# Tuning a nanobody against a Streptomyces hydrolase-like protein

The target is a KANL3/Tex30 alpha/beta hydrolase-like domain-containing protein from Streptomyces.

Target sequence, possibly a single domain: MIAGGRSAGARVACRTAGELGAAAVLALSFPLHPPGKPEKSRADELLGAGVPTLVVQGGNDPFGRPAEFPADGAYELVEIPFGDHSFAVPKRADIGQDEAVKRITDAVARWAGMLGA

Starting nanobody, numbered sequentially along the chain: EVQLVESGGGLVKPGGSLRLSCAASGFTFSTFSMAWFRQAPGKEREFVSAIQFLGYTNYVDSVKGRFTISRDNAKNSLYLQMNSLRAEDTAVYYCAARSWVRPGYDSYQYWGQGTLVTVSS

In silico complex, binder last:
């Protein structure tokens, strides 16, 4: 079983994975910190999940850009270029909204296939 | 039977460049996250850079903009391009591998023997 969530739900999934007996966590748009307050980090919740974890994070997410995440943490991260906290991409982005969604689903499928192996 | 073998170290002047390679065998390379660590004389081993199996890269702040990690899954090889080298980059550089599905997924399971990089005028 994979526990998962988006935003606040991703935090809940990380905090509860052990108690639920989850095999892995899927964290969509993990809210690493409140916008503008990087010192209020929630990285300990992500690192403390205790199971294999995938973070899918928008490149322009004001709750934490991919580069802000711990460099040597026990999780996988996939960046959705130009994506905001809801994975919306600007119309001027190098990728369109359909491509952003495809990258999310492809990353999750590849990651989940690894867990089944 | 897992092996990680580093190469490409040597003596280089400040401002110079080196490219390190790590040849991997004995495991399915494409499904592992790979990293470089370094250890200077008398110091603890420190993280330098990682490239995850899905391709995301991370760097310690002191090497950002100067070092570039890459991998070639077809060749089972990990690379570190080191530019604008400084005396403080002098260390033994180690290749390391981590899997998502094994016990100890929060630590690197496999390590190379290291390659020495000396940056000296």
């Amino acid at each position: 079983m994979i526990a998962g969530g988006r935003s606040a739900g991703a935090r809940v999934a990380c905090r509860t994975a052990g108690e639920l007996g989850a095999a892995a966590v899927l964290a969509l748009s993990f809210p690493l910190h409140p916008p503008g307050k990087p010192e209020k980090s929630r990285a300990d919740e992500l690192l403390g999940a205790g199971v294999p974890t995938l973070v899918v994070q928008g490149g322009n997410d004001p709750f934490g850009r991919p580069a802000e995440f711990p460099a040597d943490g026990a999780y996988e991260l996939v960046e959705i270029p130009f994506g905001d906290h809801s994975f919306a991409v600007p119309k001027r982005a190098d990728i369109g909204q359909d491509e952003a969604v495809k990258r999310i689903t492809d990353a999750v499928a590849r990651w989940a296939g690894m867990l089944g192996a | 039977e897992v092996q990680l073998v580093e190469s490409g170290g040597g003596l280089v002047k400040p401002g110079g460049s080196l490219r390190l390679s790590c040849a991997a065998s004995g495991f399915t390379f494409s499904t592992f996250s790979m990293a470089w660590f370094r250890q200077a004389p008398g110091k603890e081993r420190e993280f330098v850079s990682a490239i995850q199996f899905l391709g995301y890269t991370n760097y310690v702040d002191s090497v950002k903009g100067r070092f570039t990690i890459s991998r070639d899954n077809a060749k089972n090889s990990l690379y570190l391009q080191m530019n604008s080298l400084r005396a403080e980059d002098t260390a033994v550089y180690y290749c390391a591998a981590r899997s998502w599905v094994r016990p100890g997924y929060d630590s690197y399971q496999y390590w190379g023997q290291g390659t020495l990089v000396t940056v000296s005028s």

Every structure and every effect on binding described here comes from computation, not experiment.

## Step 1: W100->R

Q: The starting nanobody is our first template, the best design so far. Its CDR3 residue W100 lies against target P52, A74, Y75 and E76, and hydrogen-bonds to E76. What does the swap W100->R do?

A: Predicted binding is reduced, and the variant cannot be placed reliably on the target. Arginine could in principle pair with a glutamate, but it probably cannot replace the broad packing surface of tryptophan.

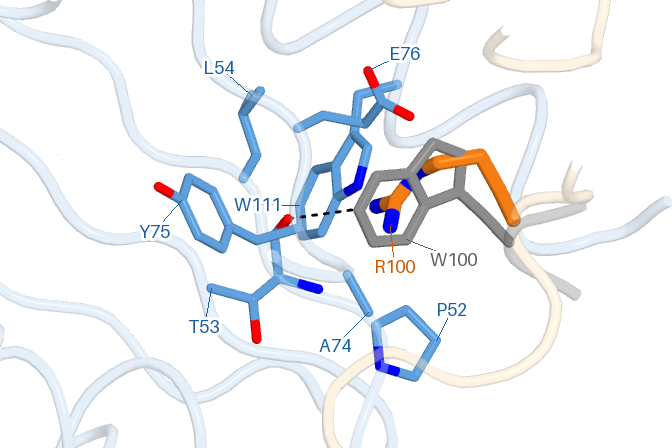
W100->R near target P52, A74, Y75 and E76, with the old side chain gray, the new one orange and target residues blue. The close-ups each come from a single predicted structure, whose polar contacts are dashed; the text counts only contacts that most of the models share.

## Step 2: L54->I

Q: In CDR2, binder L54 rests on target V78 and R110. How does its isomer fare in L54->I?

A: The swap is predicted to impair binding, so leucine stays. No dependable complex emerges, but branching closer to the backbone may fit this spot poorly despite the similar hydrophobicity.

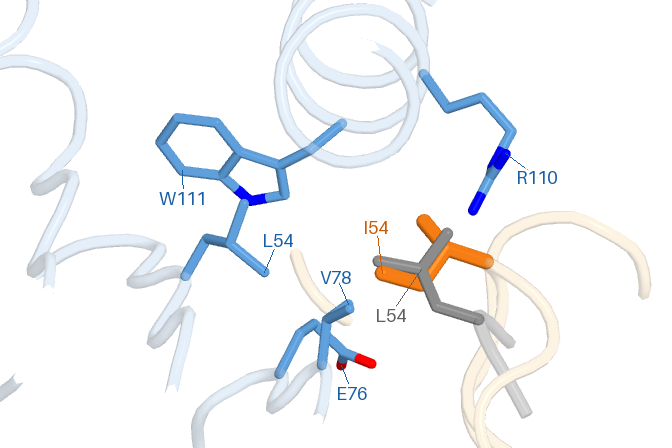
Binder L54->I beside target V78 and R110.

## Step 3: Y56->G

Q: Binder Y56, also in CDR2, leans on target P66 and L77 and hydrogen-bonds to the P66 backbone. What follows from Y56->G?

A: Predicted affinity is lower, and the binding geometry is uncertain. Glycine removes the whole side chain, which probably costs packing and may also loosen the loop.

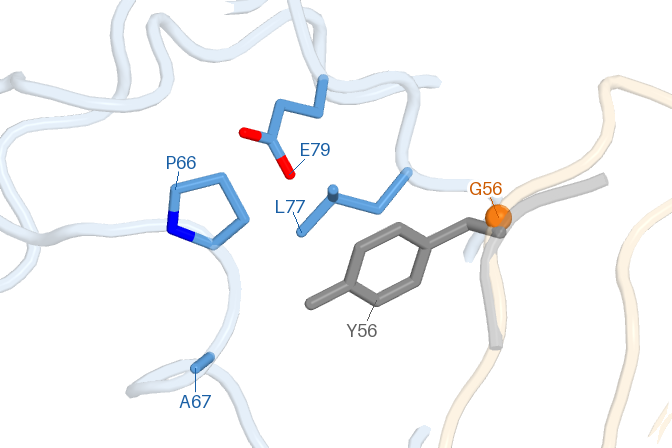
Y56->G with target P66, A67 and L77.

## Step 4: F53->V/Y56->G

Q: Binder F53 in CDR2 touches target E76 and M114, while binder Y56 covers target P66 and L77. What happens with F53->V/Y56->G?

A: The pair lowers predicted affinity and leaves no trustworthy structure. The glycine was unfavorable alone and could account for the result, so little can be said here about the valine.

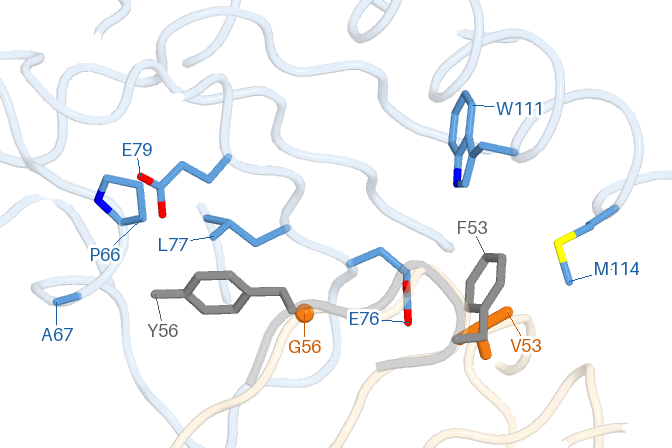
F53->V/Y56->G among target P66, E76, L77 and M114.

## Step 5: L54->R/Y108->F

Q: Binder L54 sits against target V78 and R110, and binder Y108 in CDR3 only grazes target D72. How does L54->R/Y108->F compare with the template?

A: Predicted binding is reduced, with no clear arrangement of the partners. A positive charge beside target R110 is a plausible cause, although neither swap is tested alone.

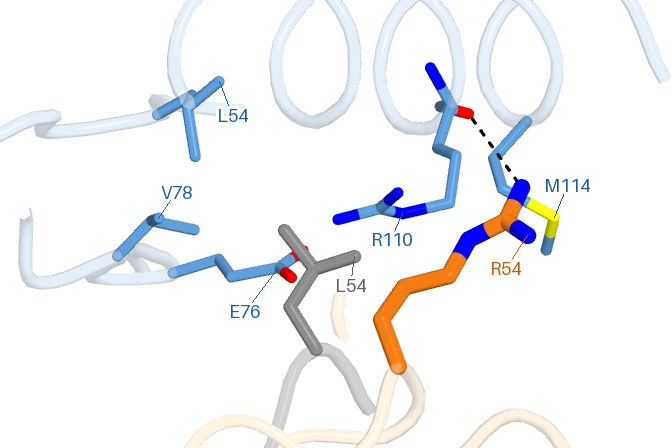
Binder L54->R near target E76, V78 and R110.

## Step 6: Y56->V

Q: The ring of binder Y56 meets target P66 and L77. What is the effect of a compact hydrophobic side chain, Y56->V?

A: This is predicted to impair binding. The new contacts are uncertain, but the valine and glycine results together suggest that the position needs the reach of a large ring.

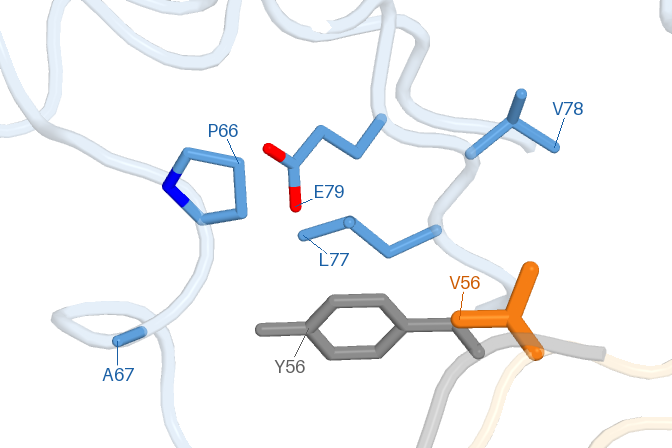
Y56->V beside target P66, A67 and L77.

## Step 7: L54->R/W100->F

Q: Binder L54 contacts target V78 and R110, and binder W100 spans target P52 and A74 to E76. What comes of L54->R/W100->F?

A: Predicted affinity is lower, and no convincing complex forms in the model. Repulsion from target R110 could contribute, as could phenylalanine's smaller ring, which lacks tryptophan's hydrogen-bond donor. The effects cannot be separated.

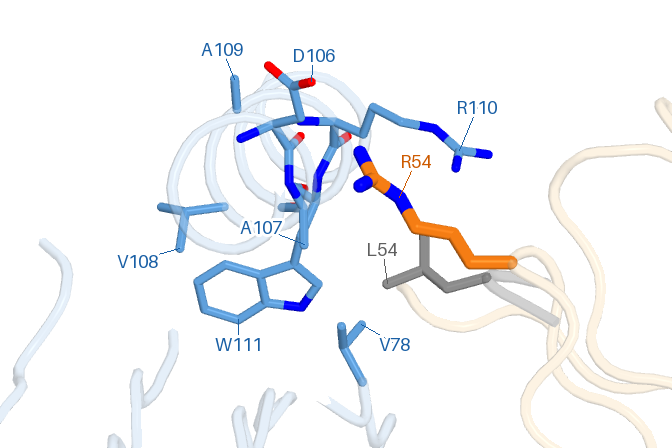
Binder L54->R, overlaid on the template's pose, near target V78 and R110.

## Step 8: S33->T

Q: In CDR1, binder S33 hydrogen-bonds to target E76. What does an added methyl group, S33->T, do?

A: It reduces predicted binding, so the starting design remains the template. Threonine keeps the hydroxyl, and its methyl may crowd the site, but there is no reliable structure to explain the result.

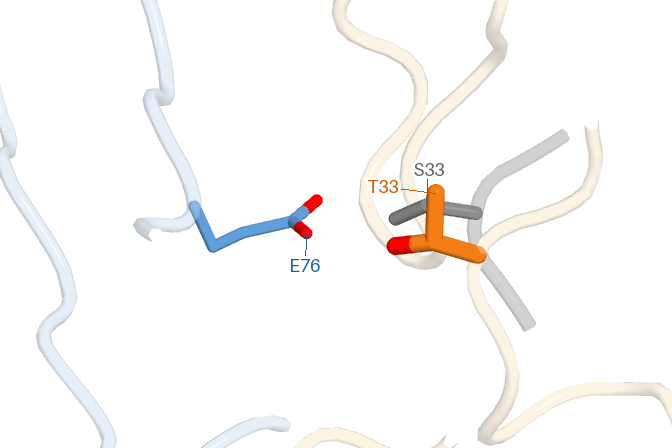
S33->T next to target E76.

## Step 9: N58->S/P103->V

Q: Binder N58 in CDR2 touches target A71 and hydrogen-bonds to its backbone, while binder P103 in CDR3 has no lasting contact. How does N58->S/P103->V fare?

A: Predicted binding is greatly improved, and this variant becomes the template. S58 keeps the contacts of asparagine, and V103 settles onto target G50, V51 and P52.

The rest of CDR3 adjusts. Binder Y105 gives up target G50 and its hydrogen bond to V51, binder G104 pairs backbone to backbone with target A74, and binder R98 gains a salt bridge to target E76 and a hydrogen bond to the Y75 backbone. Valine's fit on a nonpolar patch may drive this, but neither swap is isolated.

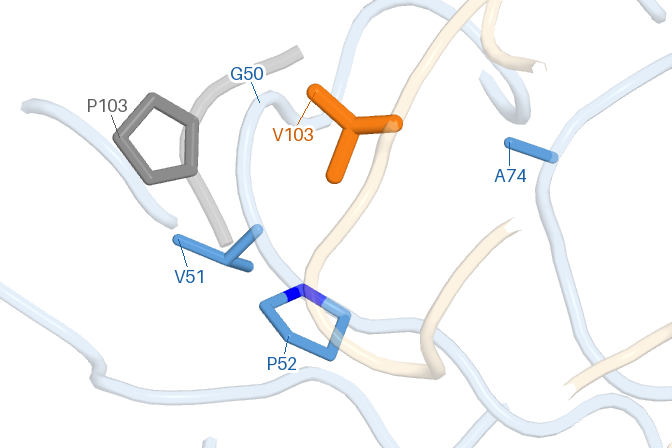
P103->V by target G50, V51, P52 and A74, with the old binder overlaid on the new pose.

## Step 10: Y56->W

Q: Binder Y56 now hydrogen-bonds to the backbone of target P66 and A67 and lies against P66 and L77. What does Y56->W bring?

A: Predicted binding is essentially unchanged, and the template keeps tyrosine. Tryptophan loses the hydrogen bonds and rests on target Y75 and L77. Its wider surface probably compensates, which glycine and valine would be too small to do.

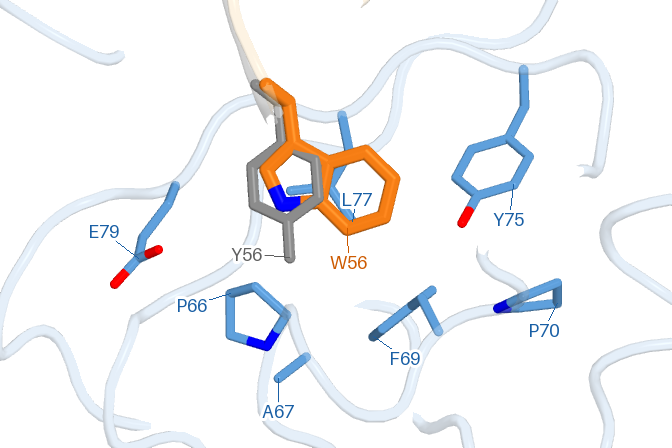
Y56->W among target P66, A67, Y75 and L77.

## Step 11: Q52->Y/Y105->T

Q: Binder Q52 in CDR2 touches target E76 and hydrogen-bonds to the backbone of Y75 and L77. Binder Y105 lies on target L47, P70, D72 and G73. What results from Q52->Y/Y105->T?

A: Predicted affinity is lower. Y52 covers target Y75 to L77 but hydrogen-bonds to the A71 backbone instead, and T105 makes no persistent contact. Target E76 gains contacts with binder L54 while losing its bonds to binder S33 and R98. Either the altered hydrogen bonding or the missing ring at 105 could be responsible.

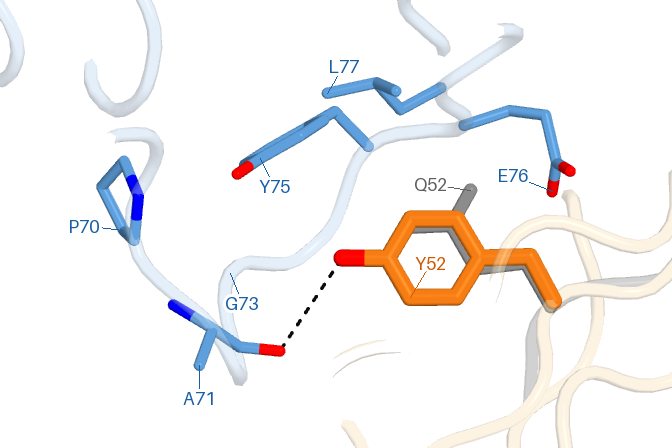
Q52->Y with target A71, Y75, E76 and L77.

## Step 12: R98->E

Q: Binder R98 touches target A74, hydrogen-bonds to the Y75 backbone and forms a salt bridge with E76. What does R98->E do?

A: Predicted binding is sharply reduced, and the nanobody finds no well-defined position. The likely reason is that glutamate breaks the salt bridge and brings negative charge to an acidic stretch of the target.

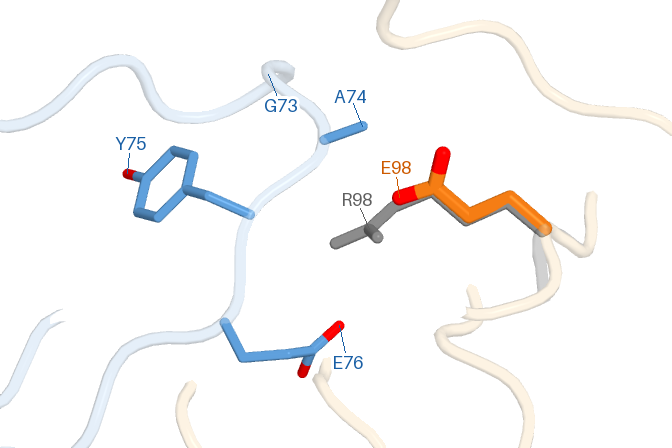
R98->E, overlaid on the template's pose, beside target G73 to E76.

## Step 13: F53->V

Q: Binder F53 still rests against target E76 and M114. How does F53->V fare by itself?

A: Predicted affinity is much higher, and the swap joins the template. V53 touches the same residues, and the backbones of binder V53 and L54 now hydrogen-bond to target E76, which L54 also leans on. Binder R98 shifts its hydrogen bond from the backbone of target Y75 to that of G73. Binder T31 leaves target M114, and binder S33 loses its bond to target E76.

The smaller side chain probably lets the CDR2 backbone close in on the glutamate. In step 4, the accompanying glycine or the different template may have hidden this benefit.

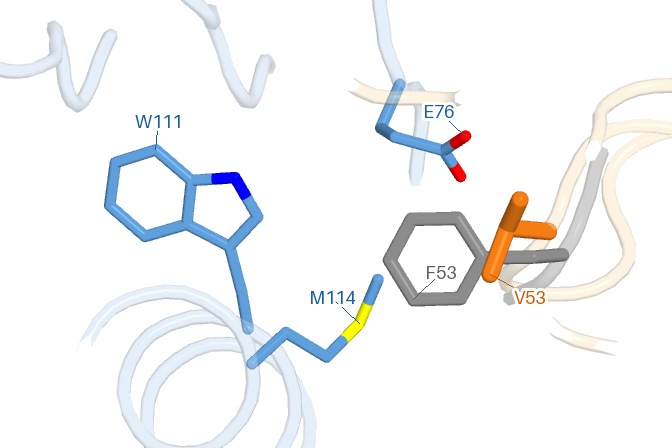
F53->V near target E76, W111 and M114.

## Step 14: R98->Y

Q: In this template, binder R98 forms its salt bridge with target D72, hydrogen-bonds to the G73 backbone and touches A74. What follows from R98->Y?

A: The swap is predicted to impair binding severely, and no credible complex is obtained. Tyrosine offers bulk and a hydroxyl but no positive charge, so simply avoiding an acid here appears insufficient.

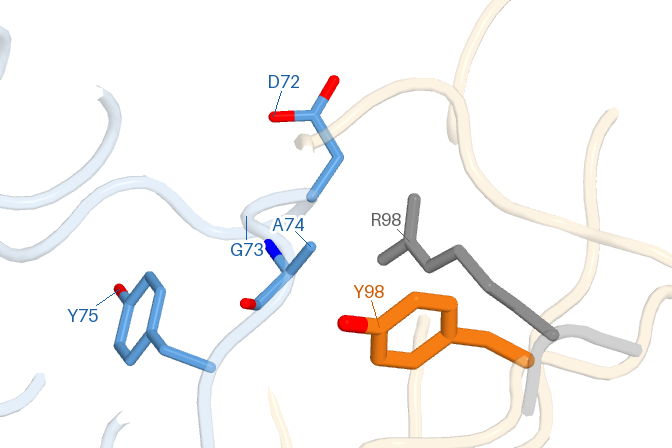
R98->Y beside target D72, G73 and A74.

## Step 15: W100->E

Q: Binder W100 now nestles against target P52, M114 and L115. What happens with W100->E?

A: Predicted affinity is far lower, with the placement unresolved. A small charged group is probably a poor match for this hydrophobic patch, in keeping with the result for arginine in step 1.

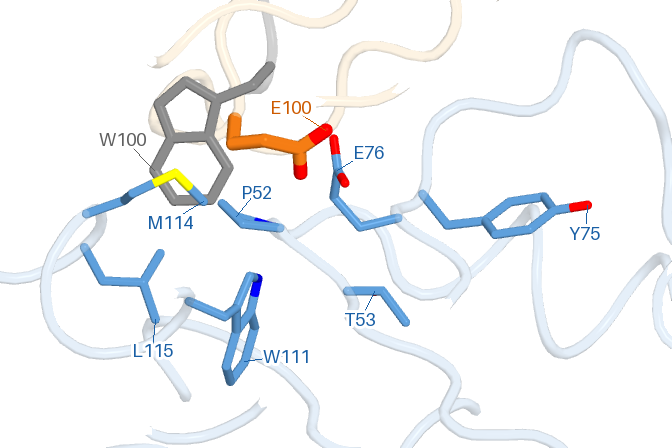
W100->E among target P52, E76, M114 and L115.

## Step 16: Q52->W

Q: Binder Q52 lies on target E76 and hydrogen-bonds to the backbone on either side, at Y75 and L77. How does Q52->W compare?

A: Predicted binding is greatly reduced. Tryptophan spreads over target A71 and Y75 to E76 and L77, and binder Y56 reaches target E79, but the glutamine's hydrogen bonds vanish. Added packing apparently cannot make up for leaving those backbone groups without their partner.

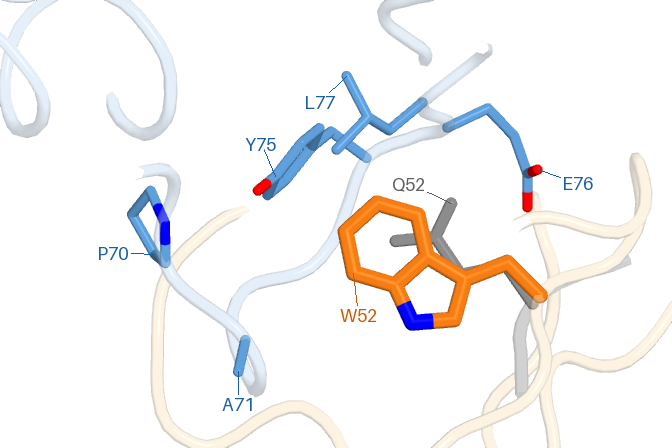
Q52->W with target A71, Y75, E76 and L77.

## Step 17: L54->Q/Y108->R

Q: Binder L54 touches target E76, V78 and R110, with its backbone bonded to E76. Binder Y108 now hydrogen-bonds to target D72. What does L54->Q/Y108->R do?

A: Together they are predicted to impair binding strongly, and the new contacts cannot be read with confidence. Glutamine may weaken the nonpolar packing, or the new arginine may compete with binder R98 for target D72. Their shares are unknown.

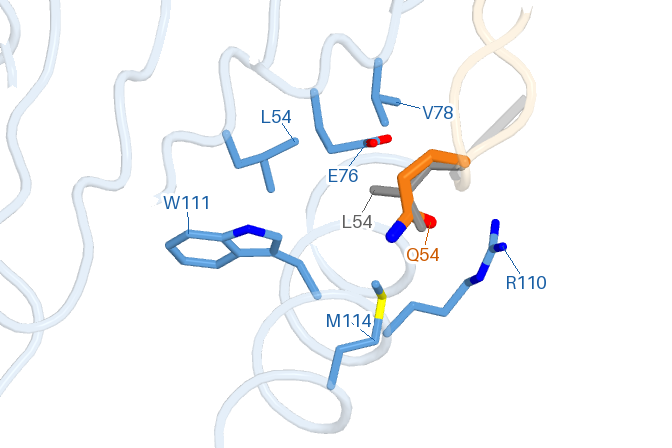
Binder L54->Q, overlaid on the template's pose, near target E76, V78 and R110.

## Step 18: G104->L

Q: Binder G104 shares a backbone-to-backbone hydrogen bond with target A74. What is the effect of G104->L?

A: Predicted affinity is much lower. Leucine merely brushes target G50, and the backbone bond is gone. Binder Y105 loses its hydrogen bond to target D44 and its contact with L47, although binder S33 regains target E76. Glycine probably allows a close approach or a loop shape that leucine cannot adopt.

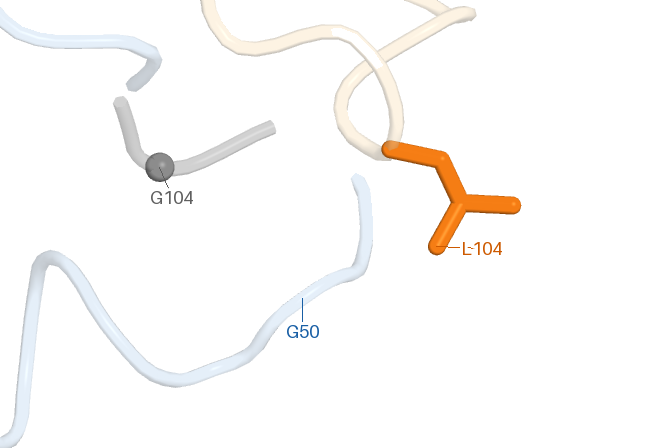
G104->L near target G50, with the old binder overlaid on the new pose.

## Step 19: R98->F/Y108->N

Q: Binder R98 contacts target G73 and A74 and forms a salt bridge with D72, to which binder Y108 also hydrogen-bonds. What comes of R98->F/Y108->N?

A: Predicted binding is reduced by a wide margin, with no dependable structure. Losing the arginine could be enough, given steps 12 and 14, so the part played by asparagine stays open.

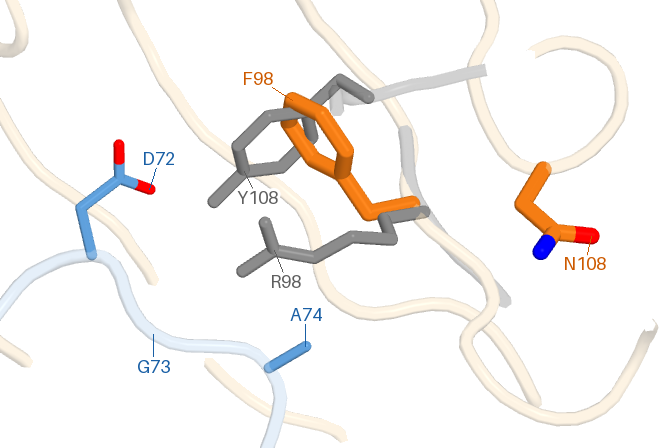
R98->F/Y108->N, overlaid on the template's pose, beside target D72, G73 and A74.

## What this target wants from a binder

The best design is the template from step 13, which carries F53->V/N58->S/P103->V. Its predicted affinity is far higher than that of the start, and its interface is modelled with confidence.

Final sequence: EVQLVESGGGLVKPGGSLRLSCAASGFTFSTFSMAWFRQAPGKEREFVSAIQVLGYTSYVDSVKGRFTISRDNAKNSLYLQMNSLRAEDTAVYYCAARSWVRVGYDSYQYWGQGTLVTVSS

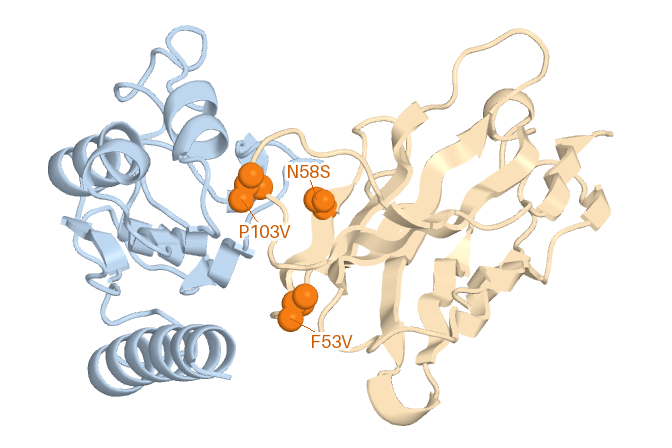
The final complex, with the target pale blue, the binder pale orange and the side chains from F53->V/N58->S/P103->V as orange spheres.

The predictions favor a binder whose CDR2 and CDR3 grip the target's loop and strand from A71 to V78, with framework F47 resting on target A71 and D72. In CDR2, they favor glutamine at 52 to bond with the target backbone, and a compact valine at 53, which seems to let the binder backbone reach target E76. Leucine suits position 54, against target V78 and R110, and a large aromatic ring suits 56, against target L77.

In CDR3, they favor arginine at 98 near the target's acidic D72, tryptophan at 100 on target P52, M114 and L115, and glycine at 104 against target A74. Valine at 103 and serine at 58 are supported only as a pair. Binder Y105 and Y108 hydrogen-bond to target D44 and D72 respectively, though neither is tested alone.

The predictions argue against bulky rings at binder positions 52 and 53, small residues at 56, loss of the positive charge at 98, a charge at 100 and bulk at 104. Even the conservative S33->T and L54->I lower predicted affinity in the starting design, which suggests that exact shape matters here as well as chemical class.